Nanobody substitutions against a Chryseobacterium sorting-domain protein

A phenylalanine in one of the target's loops was the landmark of this site, ringed in the starting model by framework and loop residues of a nanobody. The target was a secretion system C-terminal sorting domain-containing protein from Chryseobacterium. All structures and outcomes described here came from computation, and none was measured in an experiment.

Target sequence: MNKKLSICAVVLGIQISAQCNSLTLPYTEDFESVTTPALPACTTIQNAGTGSNWVTRQGAFTGIDSKALTYRYDSSNDANAWFFTPGLNLTGGVEYKLTYTYSGSGFEEKLKIAYGTSNSSTSMTNQLADYPDIIDEEAHTESVTFTPSATGVYYMGFNCYSVADQFFLQVDDINVIASQLSTSEVMNRNNAVKIYPNPFVDMIHINKVEDVRSVSVTDISGKLLKTVDKPSTELYLKELGPGLYMLKLEMKDGSQKVIKIIKN

Starting nanobody: EVQLVESGGGLVQPGRSLTLSCAASGFAGGISYAGWYRQAPGKQRELVAAISSVNTKYADSVKGRFTISRDNAKNSIYLQMNSLRPEDTALYYCAADDFATDKNYWGQGTQVTVSS

Here is the predicted structure of the unmutated complex.
């Protein structure tokens, strides 16, 4: 019965675990490098309630068209979901700027943003912003500044606290820099490119096309149907049958934007 | 596999009513979001009505005239359109999201034309 020998080496003193080093600024997270629903490396979530959790997702009927941090409602339970950035190396007494984009889906969503010294809801004692009535479906890009009192590692926290039975809340394009650095060029390129109309009949317009290196179109299975290098403001697609397609924009800065399009 | 199929569109006179239906099939976890969108020629697509489990939202232009509902037993979403106006003329799309897979889906659209 007792073939098992107890290992006396229970006290090893060293554990090997995956480590996430704190980051030097600038910090940027646009969620485009992940495979949904996975979170970016070294980010964390905490469900401090009984509702849903944050995931990554593209397409949630909001004003954000790309992959984004996404809360989907729970029909019966209020949200209390936290997302935390990796640890960021900040210097006490230095002013920093946090920039982010958020969007609801036309119901009533609630978003709170804070920072603290650990990736835990109980450490989020420094509130930065509170949006208790997100009732439109438009993307909003906002910035807040803050000055930590001590040098150390800090975490930015994003808390969805919507009541039950709303819909979606998304967060995207998180950026942290020291305030003397300009972030306008980084944020402008991600927020400026739009395509319309959608659905379309024969043609799609691309605004800000000078920022786009190439465009590709795939069907829902991922089959490549068309590629256009150095696109013009008009993308002609009348050869496609009616249906659902994916439009992928390769931006000149190396980023990508993927948009669901519908041909009539 | 997963499909959303709209029906009930057509040509109607101003002031009359139509009911659009959207039959959902192949959803693994049921419909978490359901909505009706429309696009008139030369215009951007706009939300008409949306429903979560019990909460609804309407575009201002249709409030009081249109009603969204859902029948979870039939996996169907409905849009009752009363007091139709010529400016309601559009291609109407059903959209829905699957609780189990976090994927959204769109129908192919049904044409509604309101003219005398």
């Amino acid at each position: 019965m007792n073939k098992k020998l107890s290992i006396c080496a229970v006290v090893l003193g060293i554990q090997i675990s995956a480590q996430c080093n704190s980051l030097t600024l600038p910090y940027t997270e646009d969620f485009e490098s992940v495979t949904t629903p996975a979170l970016p490396a070294c980010t964390t979530i905490q469900n401090a309630g009984t509702g849903s959790n944050w995931v990554t997702r593209q397409g949630a009927f909001t004003g954000i068209d790309s992959k984004a941090l996404t809360y989907r409602y729970d029909s019966s339970n209020d949200a209390n979901a936290w997302f935390f950035t990796p640890g960021l190396n900040l210097t006490g007494g230095v002013e920093y700027k946090l920039t982010y984009t958020y969007s609801g889906s036309g119901f009533e969503e609630k978003l709170k943003i804070a920072y603290g010294t650990s990736n835990s809801s109980t450490s989020m004692t420094n509130q930065l912003a509170d949006y208790p009535d997100i009732i439109d479906e438009e993307a909003h890009t906002e910035s807040v500044t803050f000055t930590p009192s001590a040098t150390g590692v800090y975490y930015m926290g994003f808390n969805c606290y919507s009541v039950a039975d709303q819909f979606f809340l998304q967060v995207d394009d998180i950026n942290v820099i020291a305030s003397q650095l300009s972030t306008s060029e980084v944020m402008n390129r991600n927020n400026a490119v739009k395509i319309y109309p959608n659905p379309f009949v024969d043609m799609i317009h691309i605004n800000k096309v000078e920022d786009v290196r190439s465009v590709s179109v795939t069907d829902i299975s991922g089959k490549l149907l068309k590629t256009v290098d150095k696109p013009s403001t008009e993308l002609y697609l009348k050869e496609l049958g009616p249906g659902l397609y994916m439009l992928k924009l390769e931006m000149k800065d190396g980023s990508q934007k993927v948009i669901k399009i519908i041909k009539n | 596999e997963v499909q959303l199929v709209e029906s009930g569109g057509g040509l109607v006179q101003p002031g009359r009513s139509l009911t659009l239906s959207c039959a959902a099939s192949g959803f693994a976890g049921g419909i978490s979001y359901a909505g009706w969108y429309r696009q008139a020629p030369g215009k951007q697509r706009e939300l008409v009505a949306a429903i979560s489990s019990v909460n609804t939202k309407y575009a201002d232009s249709v409030k009081g005239r249109f009603t969204i509902s859902r029948d979870n037993a039939k996996n169907s979403i409905y849009l009752q359109m009363n007091s139709l106006r010529p400016e309601d003329t559009a291609l109407y799309y059903c959209a829905a999201d699957d609780f189990a897979t976090d994927k959204n889906y769109w129908g192919q659209g049904t044409q509604v034309t309101v003219s005398s």

Numbering is sequential along each chain and follows no antibody scheme. That phenylalanine, target F61, lay against binder Y33, Y37, A95, N104 and W106. The binder's CDR2 hydrogen-bonded to target D165, while aspartates in CDR3 paired with target R57 and R72. Each step was made on the current lead, initially the starting design, and compared with it.

The first step, S32D with Y33W in CDR1, gave a poorer predicted binder. Binder D32 traded a backbone hydrogen bond to target Y73 for a salt bridge with target K4. The tryptophan kept target F61 and F167 but touched Y73 instead of F168. The pose shifted, and binder D97 and D102 lost their salt bridges to target R72, which may explain the cost.

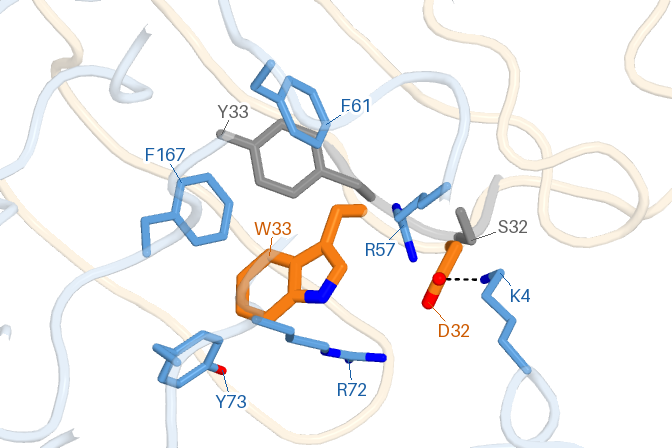
Y33W and S32D near target K4, F61, Y73 and F167, with the old binder laid onto the new pose, old side chains gray, new ones orange and target residues blue. In every panel, a dashed line is a polar contact in that particular model; the discussion ignores those that don't recur across predictions.

For A95W with N104Y in CDR3, the predicted effect was negative. Both positions still touched target F61, with the tryptophan also reaching F167 and the tyrosine R57, Q58 and A60. However, the nanobody moved and its Y33 left target F61, so the added bulk perhaps disturbed the existing fit.

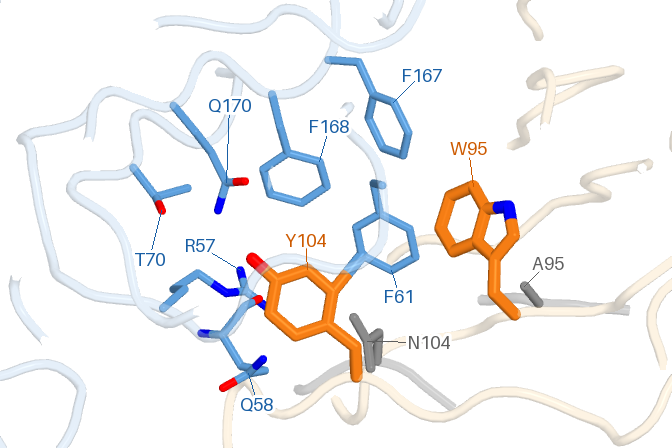
N104Y and A95W beside target R57, Q58, F61 and F167.

Y33L in CDR1 with T56Y in CDR2 left predicted binding about the same. The leucine kept target F167 and gave up F61 and F168, but gained packing and a backbone hydrogen bond with Y73, possibly an even trade. Binder T56 had only grazed target F107, and its replacement found no lasting partner. Neither substitution was kept.

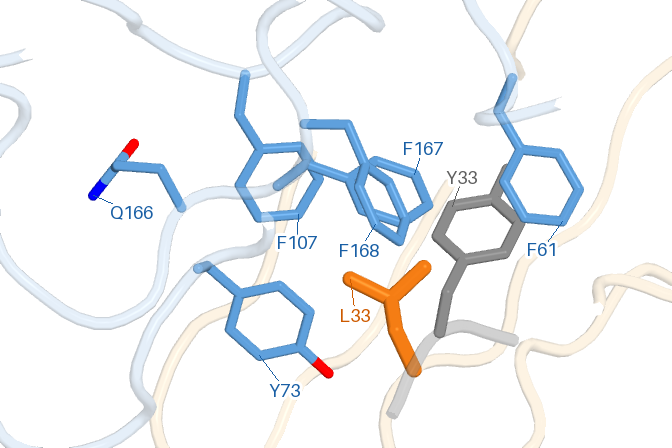
Y33L among target F61, Y73, F167 and F168.

S53Y in CDR2 with D97F in CDR3 was predicted to boost binding, and this became the current lead. Binder Y53 lost the serine's side-chain hydrogen bond to target D165, kept the backbone one and leaned on target S75. Binder F97 gave up the aspartate's salt bridges to target R57 and R72 but touched F167 as well as F168, natural neighbours for an aromatic ring. The pose shifted, bringing binder Y33 onto target F107 and letting binder N55 hydrogen-bond to target Q166. Neither substitution was made alone, so the credit could not be divided.

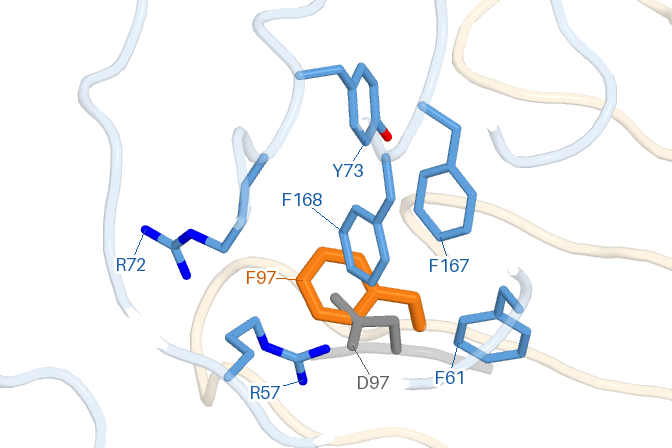
D97F with target R57, R72, F167 and F168.

With V54H in CDR2 and D102E in CDR3, the design was expected to be a much weaker binder. The histidine preserved the backbone bond to target D165, and the glutamate preserved the salt bridges to target R57 and R72, though not the aspartate's packing against them. Binder S52 also stopped packing against target D165, and binder N55 lost its bond to target Q166. The longer acid may have fitted less snugly, but the histidine could also have been responsible.

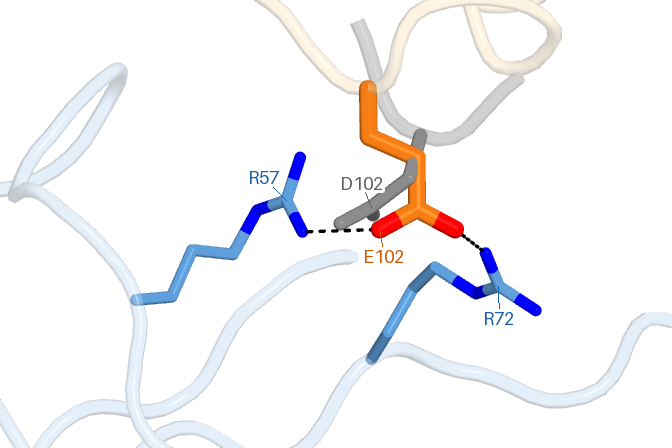
D102E with target R57 and R72.

S32D alone had an essentially neutral predicted effect and was not kept. The hydrogen bond to target Y73 survived, presumably because it came from the binder's backbone and needed no particular side chain.

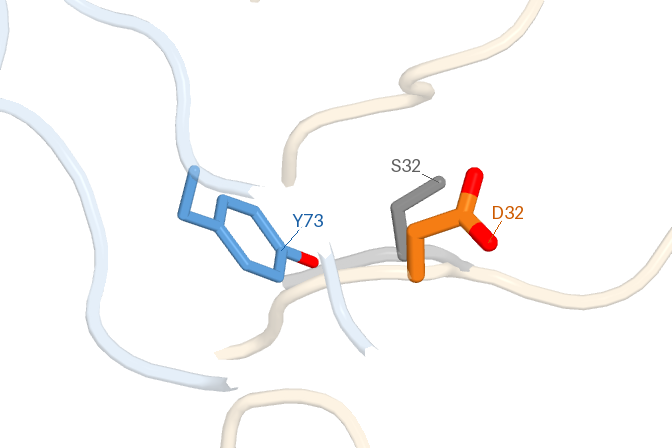
S32D beside target Y73.

S52R with Y53R in CDR2 made little difference to predicted binding, and the current lead stayed. Where serine and tyrosine had hydrogen-bonded to target D165, both arginines formed salt bridges, and binder R52 also reached target Y73, Q166 and F167. Losses may have cancelled these gains: the contact with target S75 went, as did the backbone bonds from binder S32 to target Y73 and from binder V54 to target D165.

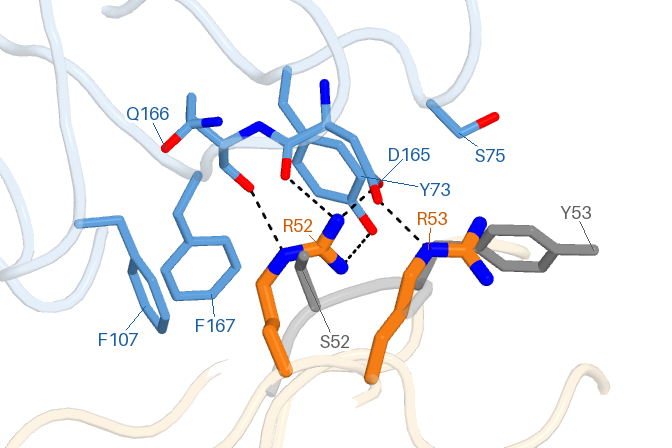
S52R and Y53R near target Y73, S75, F107 and D165.

Y33F in CDR1 with A50F in CDR2 produced a far poorer predicted binder. Binder F50 touched target F107, as the alanine had, and added F167, but binder F33 kept only target F167, losing F61 and F107. The pose changed, and binder Y37 came away from target F61. Either the missing hydroxyl or crowding by the new ring could have caused this.

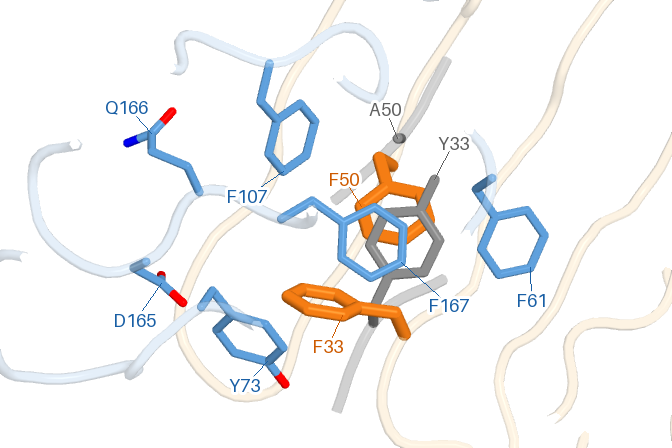
Y33F and A50F with target F61, F107 and F167.

N104P in CDR3 was predicted to diminish binding sharply. The asparagine had hydrogen-bonded to target R57 while resting on F61, whereas proline touched A60 and F61 without that bond. Losing a polar partner and constraining the backbone were both plausible costs.

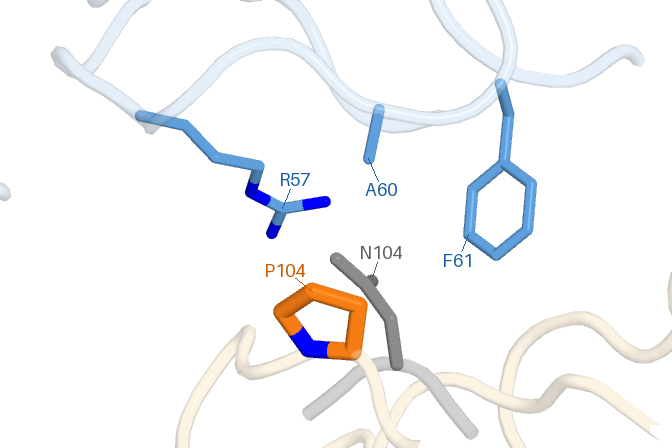
N104P beside target R57, A60 and F61.

The predicted effect of Y33P in CDR1 was negative. Proline stayed on target F167 but exchanged F61 and F107 for Y73 and F168. Neighbouring binder S32 lost its backbone bond to target Y73, and binder F97 slipped off target F167, suggesting that proline had altered how the loops sat.

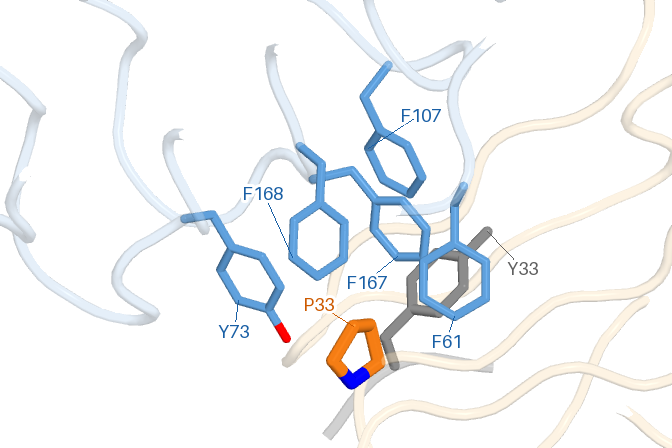
Y33P among target F61, Y73, F107, F167 and F168.

A96P with D102Y in CDR3 was expected to give a far weaker binder. Binder A96 had merely brushed target F61, whereas binder D102 had formed salt bridges with target R57 and R72. The variant could not be placed reliably, so its contacts were unknown. Removing the charge or stiffening the loop could each have hurt.

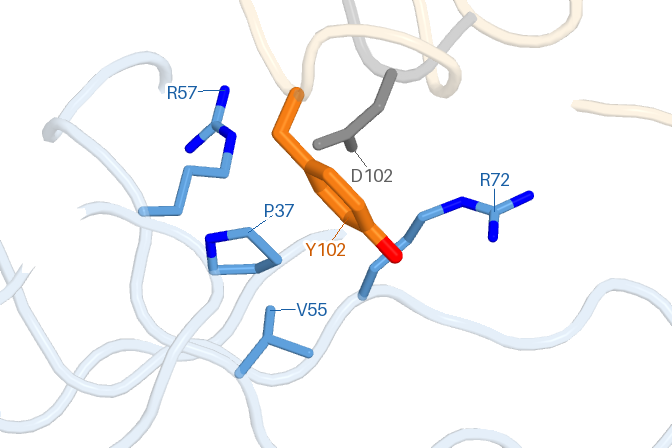
D102Y with target P37, V55, R57 and R72.

I51S in CDR2 with F97L in CDR3 yielded a poorer predicted binder. Binder position 51 hardly reached target F107 before or after, and the leucine still met target F167 and F168. Nearby, binder F99 lost its packing against target R72. Leucine may have filled the aromatic patch less well, or serine may have given CDR2 less support.

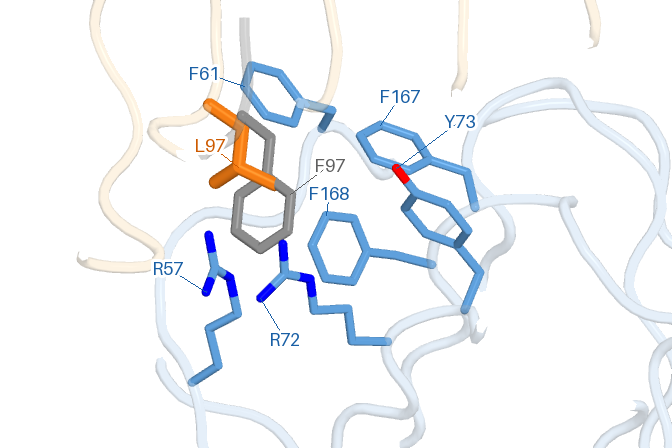
F97L near target R57, R72, F167 and F168.

S32D in CDR1 with K57S in CDR2 gave a better predicted binder, which became the current lead. Binder D32 kept the backbone bond to target Y73. The lysine had lain against target G106 and F107, while the serine retained F107 and hydrogen-bonded to the G106 backbone. Since S32D alone had been neutral on the same lead, the gain probably came from K57S, whose short polar side chain seemed to suit this stretch of backbone.

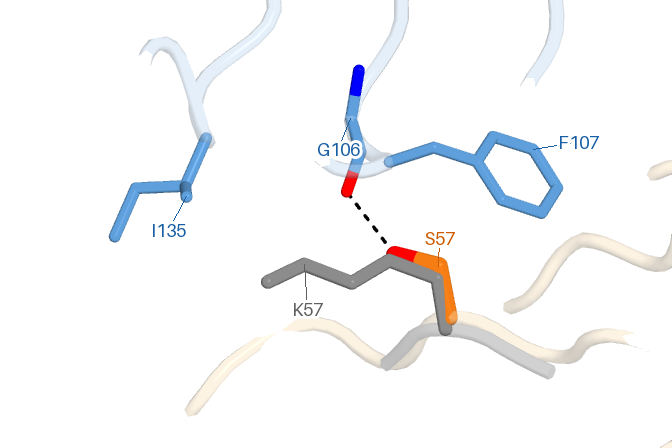
K57S beside target G106, F107 and I135.

For S52Y in CDR2, the predicted effect was strongly negative. The serine had touched target F107 and hydrogen-bonded to both the side chain and backbone of D165. No trustworthy pose emerged with tyrosine. Size alone seemed an incomplete explanation, because arginine had been tolerated here alongside Y53R. More likely, a rigid, uncharged ring could not engage target D165 as serine or a flexible cation could.

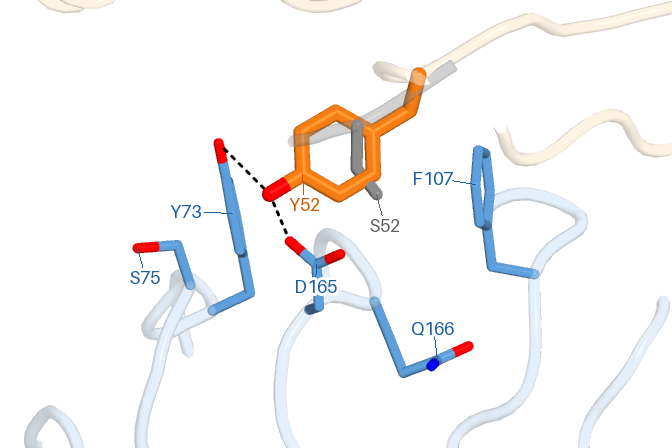
S52Y near target Y73, F107, D165 and Q166.

A34M in CDR1 was predicted to boost binding and was carried forward. Neither alanine nor methionine made a persistent contact with the target, so the contacts did not explain the gain.

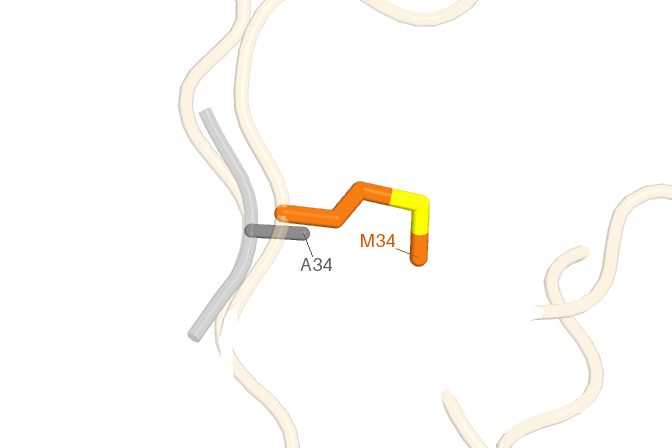
A34M, with no target residue close enough to be drawn.

The best design overall carried S32D, A34M, S53Y, K57S and D97F. It was a far better predicted binder than the start, with a confidently modelled interface.

Final nanobody: EVQLVESGGGLVQPGRSLTLSCAASGFAGGIDYMGWYRQAPGKQRELVAAISYVNTSYADSVKGRFTISRDNAKNSIYLQMNSLRPEDTALYYCAAFDFATDKNYWGQGTQVTVSS

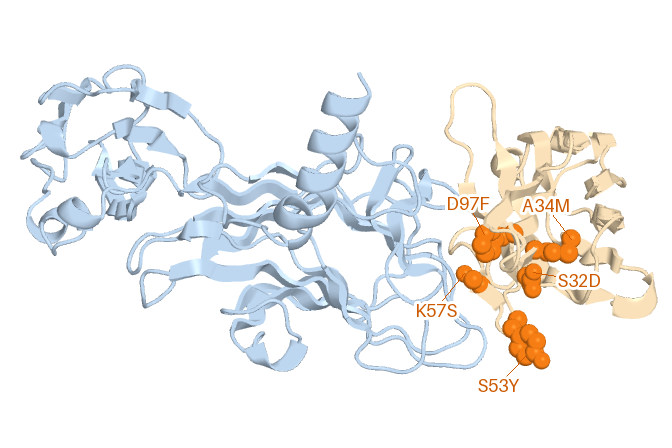
The whole final complex, with the target pale blue, the binder pale orange and side chains that differ from the start as orange spheres.

The predictions favored a binder that met the target's phenylalanines with aromatic rings: binder Y37 and W106 on target F61, Y33 on target F107 and F167, and F97 on target F167 and F168. Around these they favored compact polar side chains, with binder S52 and N55 at target D165, S57 at the backbone of target G106, N104 at target R57, and an aspartate at 102 pairing with target R57 and R72. Binder Y53 against target S75 and methionine at binder position 34 completed the preferred set. The changes to avoid were proline at binder positions 33 or 104, tyrosine at 52 and, on the evidence of paired substitutions only, replacing D102 or putting large rings at 50, 95 or 104.